Client: Which residue stands out at this site?

Consultant: A histidine on a target helix, a polar ring among largely oily neighbours.

Client: The target is 3-oxoacyl-[acyl-carrier-protein] reductase from Rotaria sordida: MSRNALVTGAARGIGRAIALHLARDGLNVAVNDIKRSSSGLNKVHQEIEKMGRKSVAITADVSVDKEVETMMQNAAKELGSLDVVVANAGIAQVKPIVDITTEDWDKIFAVNTRGVFL

My starting nanobody, numbered sequentially: QVQLQESGGGLVQAGGSLRLSCAASGQTFSILTNGWFRQAPGKEREFVALIIKVIRFTYYADSVQGRFTISRDNAETTVYLQMNSLKPEDTAVYYCAATDEFPLDEEAAYDYWGQGTQVTVSS

A model of the two together, with the target as the first chain:
């Protein structure tokens, strides 16, 4: 089974580099950035799919808790789970996460202000 | 708490090589990202390289890409910066840094810092 990742701030710079690295390493990768960066984000999305990995591009402002909650739900829905979250949009916190059931989402969003799940 | 100690700096001719070492001690099990920064005289400290071992990821400043390599030893207590094809503009004090947060190429993300080691590249 492929592992699934989300990378925030992925349209350029180190976030883009991490997203492409994880895809080359065999992960499916959801990518996020702000709406202003959507052109660069879509290019990263397309690059990951050309590698043969599943991807989704999600615009959200990670400083807004509700947008982070919606982004996490959408990424997990589209990919089936999230195993790795890279919080590169100005908050550099990533921890391995376990497979997440629907019942566990409220618990995850209670700690979501760190941008990291255990 | 984590203590970092750089070594391996010195004087080298342009085109030469040096390997810097960063020994970590203390509560190092939580360190997620190791980085190298440098500060030339009269300039702000700038990012050089980082490594995130858990995802096998390395990342470099454009100015050193292809010339410098960051790595960790087998015991994972020492981080190295292999610097090849050195140029006079690489002259700086080099600092190792560490954090248990994921990765920024910005110094503000790093919690622990070494004292620095001088690298001087003569022309």
């Amino acid at each position: 089974m492929s592992r699934n990742a989300l990378v925030t701030g992925a349209a350029r710079g180190i976030g883009r580099a991490i997203a492409l690295h994880l895809a080359r390493d065999g992960l499916n990768v959801a990518v996020n950035d702000i709406k202003r960066s959507s052109s660069g984000l879509n290019k990263v999305h397309q690059e990951i799919e050309k590698m043969g990995r599943k991807s989704v591009a999600i615009t959200a402002d990670v400083s807004v808790d509700k947008e982070v909650e919606t982004m996490m739900q959408n990424a997990a829905k589209e990919l089936g789970s999230l195993d790795v979250v890279v919080a590169n949009a100005g908050i550099a916190q990533v921890k391995p996460i376990v497979d997440i059931t629907t019942e566990d989402w409220d618990k995850i969003f209670a700690v979501n202000t760190r941008g990291v799940f255990l | 708490q984590v203590q970092l100690q750089e070594s391996g700096g010195g004087l080298v001719q342009a085109g030469g090589s040096l390997r810097l070492s960063c020994a970590a001690s203390g509560q190092t099990f939580s360190i997620l990202t190791n980085g190298w920064f440098r500060q030339a005289p009269g300039k702000e400290r700038e990012f050089v390289a980082l490594i995130i071992k858990v995802i096998r990821f390395t990342y470099y400043a454009d100015s050193v890409q292809g010339r410098f390599t960051i790595s960790r030893d087998n015991a994972e207590t020492t981080v190295y910066l292999q610097m090849n094809s050195l140029k006079p503009e690489d002259t700086a004090v080099y600092y190792c840094a560490a954090t248990d947060e994921f990765p920024l190429d910005e110094e503000a993300a790093y919690d622990y810092w070494g004292q620095g080691t001088q690298v001087t590249v003569s022309s």

Consultant: That histidine is H21. All structures and outcomes here are computed, not measured. Each trial swaps binder residues in the incumbent, the best design so far.

Client: Binder I55, in CDR2, rests against target L22 and makes a backbone hydrogen bond to H21; E101, in CDR3, grazes target A92. Can I order I55->T with E101->K without losing binding?

Consultant: No, predicted binding drops sharply, and no reliable pose emerges. Polar threonine may suit L22 poorly, though the charge reversal could contribute.

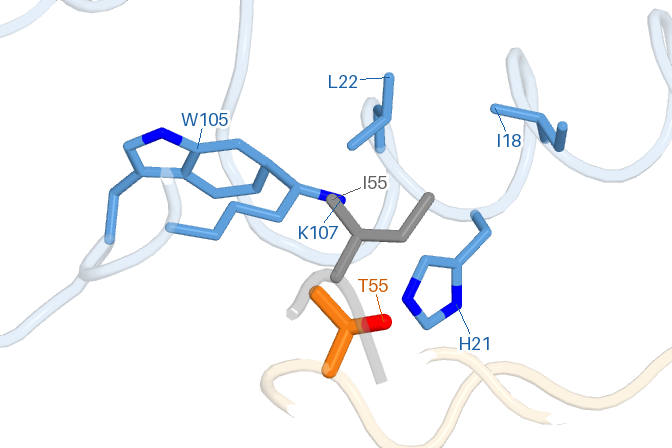
I55->T near target I18, H21 and L22, with the old side chain gray, the new orange and target residues blue. Here and below, any dashes link polar atoms that lie close in one sampled model; only those that persist from model to model count as bonds in the text.

Client: In CDR2, F57 covers target I14, A17, I18 and H21, while Y59 covers I14 and A17. Is binding lower or higher after F57->L and Y59->S?

Consultant: Much lower in the prediction, with placement uncertain. Losing both rings probably leaves the oily helix face poorly covered.

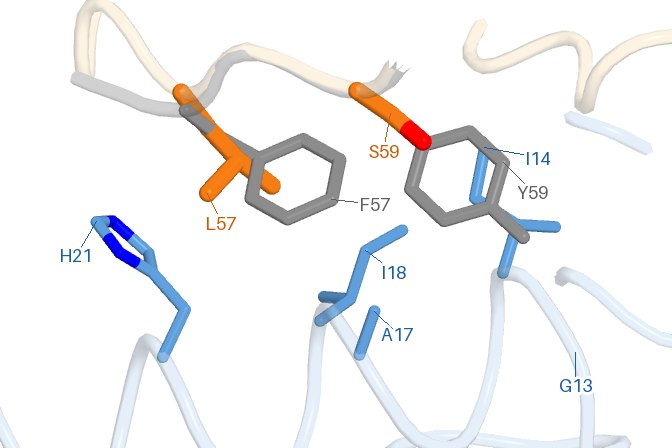
F57->L and Y59->S by target I14, A17, I18 and H21.

Client: CDR2's R56 forms a salt bridge with target D25 and a backbone hydrogen bond to H21. Is binding preserved, improved or reduced by R56->S plus F57->L, at that helix-covering ring?

Consultant: Greatly reduced, as modelled, without a dependable pose. Serine cannot form the salt bridge and leucine lacks the flat ring; either could matter.

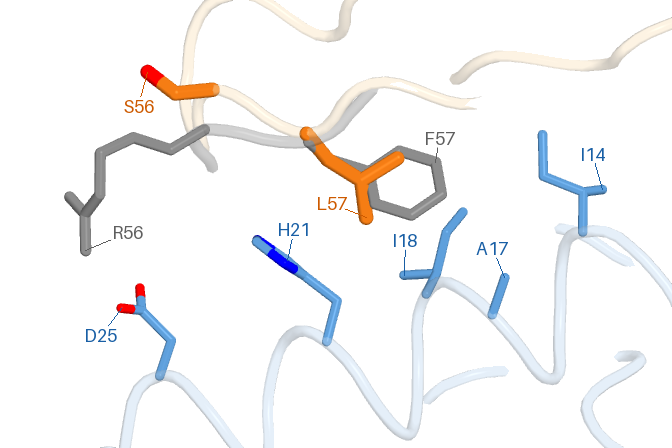
R56->S and F57->L near target I18, H21 and D25.

Client: Determine whether binding rises after I55->V, beside target L22, and F102->Y, where CDR3 meets target Q93 and V94.

Consultant: No, predicted binding falls steeply, leaving no trustworthy pose. Both swaps are conservative, but one methylene fewer or one hydroxyl more may spoil the fit.

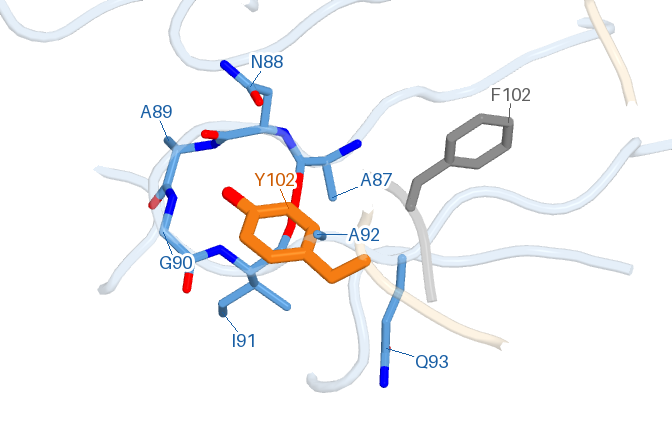
F102->Y beside target A87 through Q93.

Client: Can I safely order I55->Q, F57->V, Y59->M and E101->Q? The first three residues line the target's H21 helix, and E101 brushes A92.

Consultant: No, binding is expected to drop heavily, and the docking is unresolved. Removing three packing side chains together plausibly dismantles the contact surface.

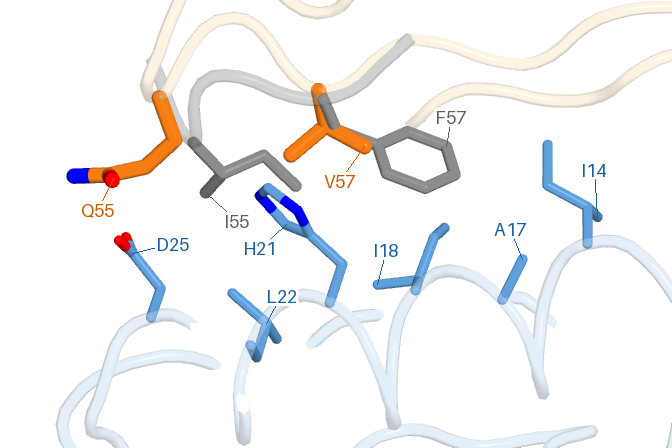
I55->Q and F57->V along target I14, I18, H21 and L22.

Client: Is binding lower or higher after K53->P, E101->G, F102->I and E106->D? K53 in CDR2 and E106 in CDR3 lack steady contacts, E101 skims target A92, and F102 meets Q93 and V94.

Consultant: Lower, by prediction. The binder shifts: I102 lies against target V86 and V94, G101 still skims A92, and the others remain uninvolved. These contacts don't explain the loss.

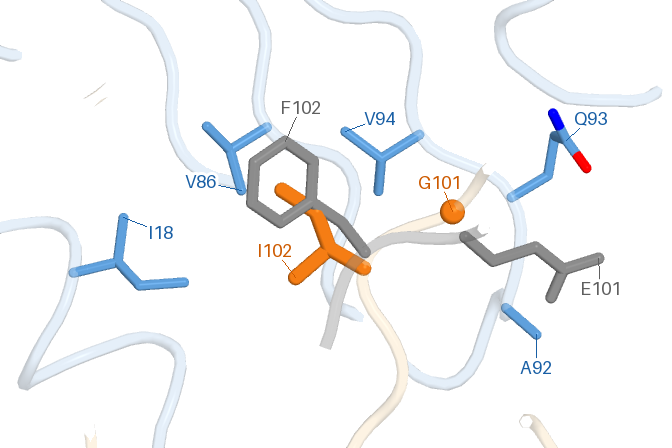
F102->I and E101->G near target V86, A92, Q93 and V94.

Client: L32, in CDR1, just reaches target V94, and Y59 lies over I14 and A17. Do L32->F and Y59->K preserve, improve or reduce binding?

Consultant: They reduce predicted binding severely, with no credible pose. Charged lysine seems a poor cover for that nonpolar patch, though added bulk at 32 may also hurt.

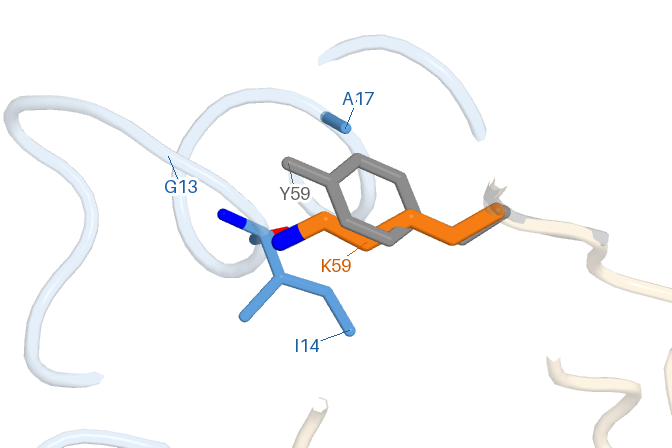
Y59->K by target G13, I14 and A17.

Client: Determine whether binding rises after R56->V and Y59->G, replacing the partners of target D25 and of I14 and A17.

Consultant: No, it falls a long way in the model, and the pose is undetermined. Losing both a charge pair and a packing ring is the likely cause.

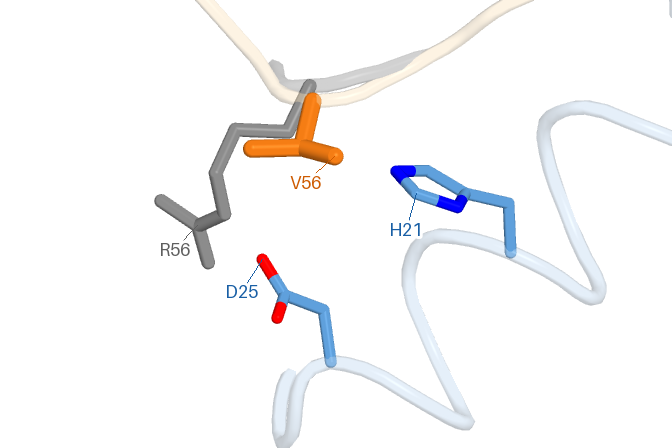
R56->V near target H21 and D25.

Client: Can I order L32->Y and I55->G without worry? L32 grazes target V94, and I55 leans on L22.

Consultant: No, expect a large drop, with no convincing placement. Glycine offers L22 no side chain and may loosen the backbone near H21; tyrosine's share is unknown.

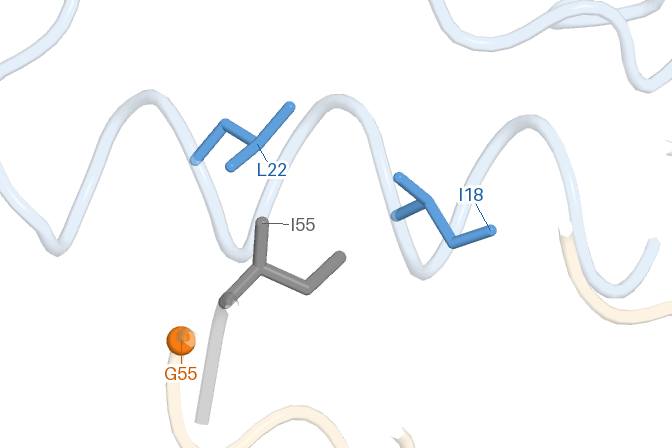
I55->G near target I18 and L22.

Client: CDR2's V54 has no lasting contact, while F102 sits against target Q93 and V94. Is binding lower or higher after V54->A and F102->A?

Consultant: Higher, as computed, so both carry forward in a new incumbent. The pose moves, bringing A102 against target N88, while A54 makes no stable contact. A smaller residue at 102 may let CDR3 settle differently, but neither swap is isolated.

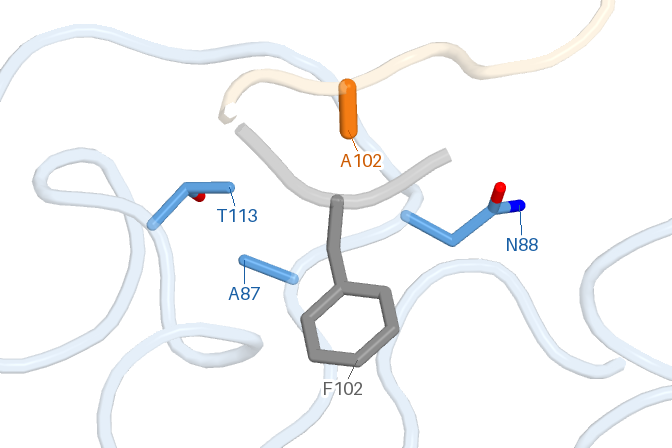
F102->A near target A87, N88 and T113.

Client: Now L32 brushes target A110 and V111, CDR3's L104 brushes I14 and N88, A54 has no steady partner, and F57 still covers the helix. Is binding preserved, improved or reduced following L32->Y, A54->V, F57->W and L104->I?

Consultant: Strongly reduced in the prediction, with no reliable pose. Tryptophan may be too large for that spot, although three other swaps cloud the reading.

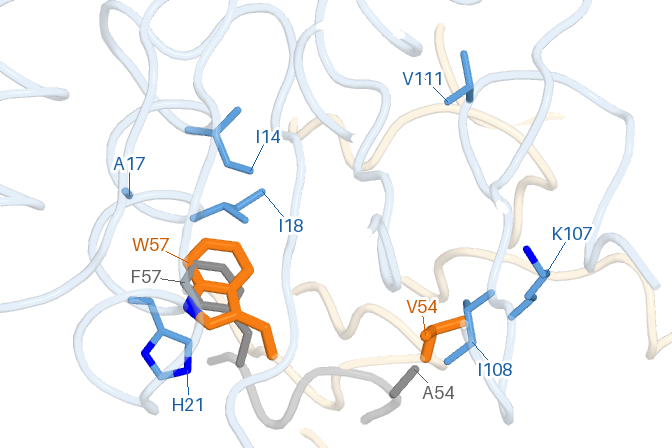
F57->W and A54->V with target I14, I18, H21, I108 and V111.

Client: Determine whether binding rises after F57->D, on the helix face, and D105->E, where CDR3 lightly touches target I14.

Consultant: No, modelled binding falls sharply, and placement is uncertain. Burying aspartate's charge against target I14 and I18 would probably be costly.

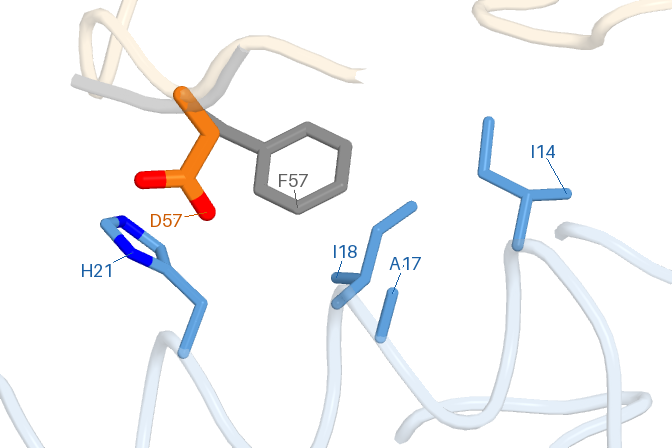
F57->D facing target I14, A17, I18 and H21.

Client: Can I order L32->I, L50->S, R56->N and F57->N without losing binding? L32 skims target A110 and V111, CDR2's L50 contacts I14, R56 pairs with D25, and F57 spans the helix face.

Consultant: No, a major loss is predicted, without a settled pose. Small polar residues likely sacrifice both oily packing and the salt bridge.

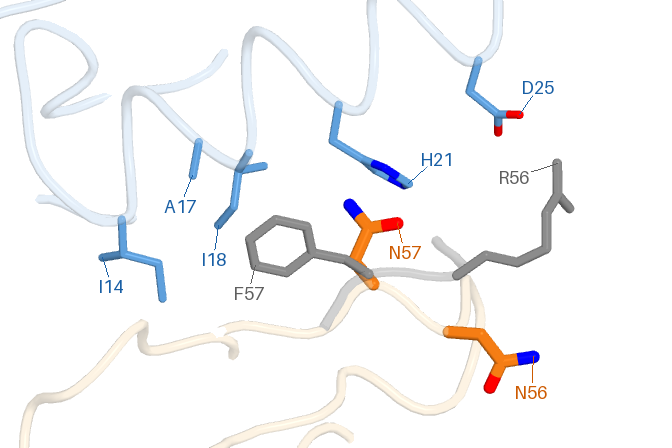
F57->N and R56->N near target I14, I18, H21 and D25.

Client: Neither T33 in CDR1 nor A109 in CDR3 steadily touches the target. Is binding lower or higher after T33->N and A109->G?

Consultant: Predicted binding is higher, and both join the incumbent. The pose shifts, yet neither gains a steady partner. Contacts don't explain this; altered loop shape might.

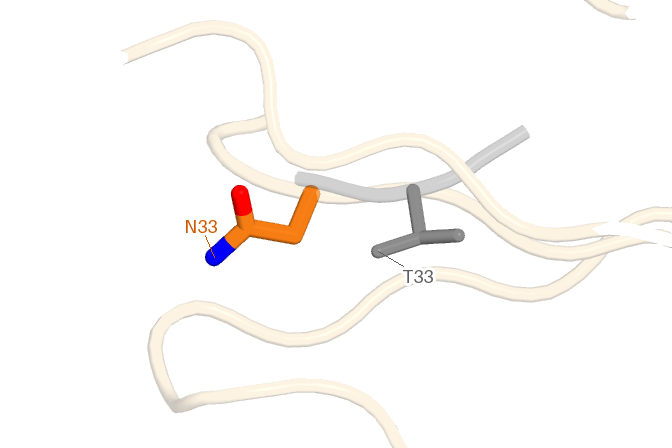
T33->N, with no target residue close enough to draw.

Client: Binder K53, D100 and E101 currently lack steady contacts, and L104 rests on target A89. Is binding preserved, improved or reduced after K53->P, D100->R, E101->K and L104->S?

Consultant: Improved, by prediction, and all four are kept. The binder repositions, with K101 grazing target G90, S104 grazing I14, and no stable contacts for P53 or R100. Loop shape or a more positive CDR3 may help. K53->P and E101->K each appeared in a losing combination earlier, so context seems to matter.

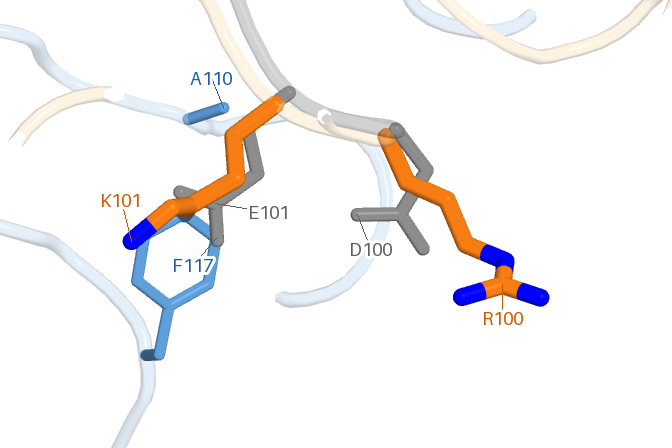
E101->K and D100->R with target A110 and F117.

Client: Which design is best overall?

Consultant: This incumbent, predicted to bind far better than the start, with a confidently modelled interface: QVQLQESGGGLVQAGGSLRLSCAASGQTFSILNNGWFRQAPGKEREFVALIIPAIRFTYYADSVQGRFTISRDNAETTVYLQMNSLKPEDTAVYYCAATRKAPSDEEAGYDYWGQGTQVTVSS

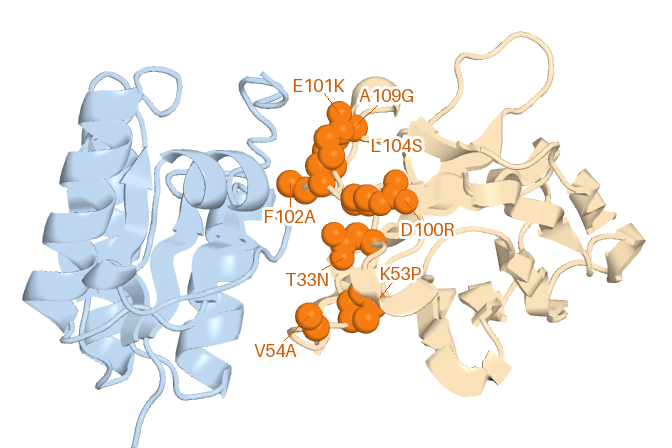
The final complex, target pale blue and binder pale orange, with changed side chains as orange spheres.

Client: What does this target want from a binder?

Consultant: The predictions favor CDR2 covering the helix from target I14 to D25. Keep hydrophobic I55 against L22, positive R56 paired with D25, and the backbone hydrogen bonds both make to H21. Keep aromatic F57 on A17, I18 and H21, and Y59 on I14 and A17. Binder I52 and D105 add packing on target I18 and I14, respectively.

Avoid shrinking that core or adding polarity to its oily contacts. Every trial altering 55, 56, 57 or 59 fares far worse, even with similar side chains, although none tests a swap alone. The predicted gains come from combinations outside that core, including a small residue at 102 and a less acidic CDR3.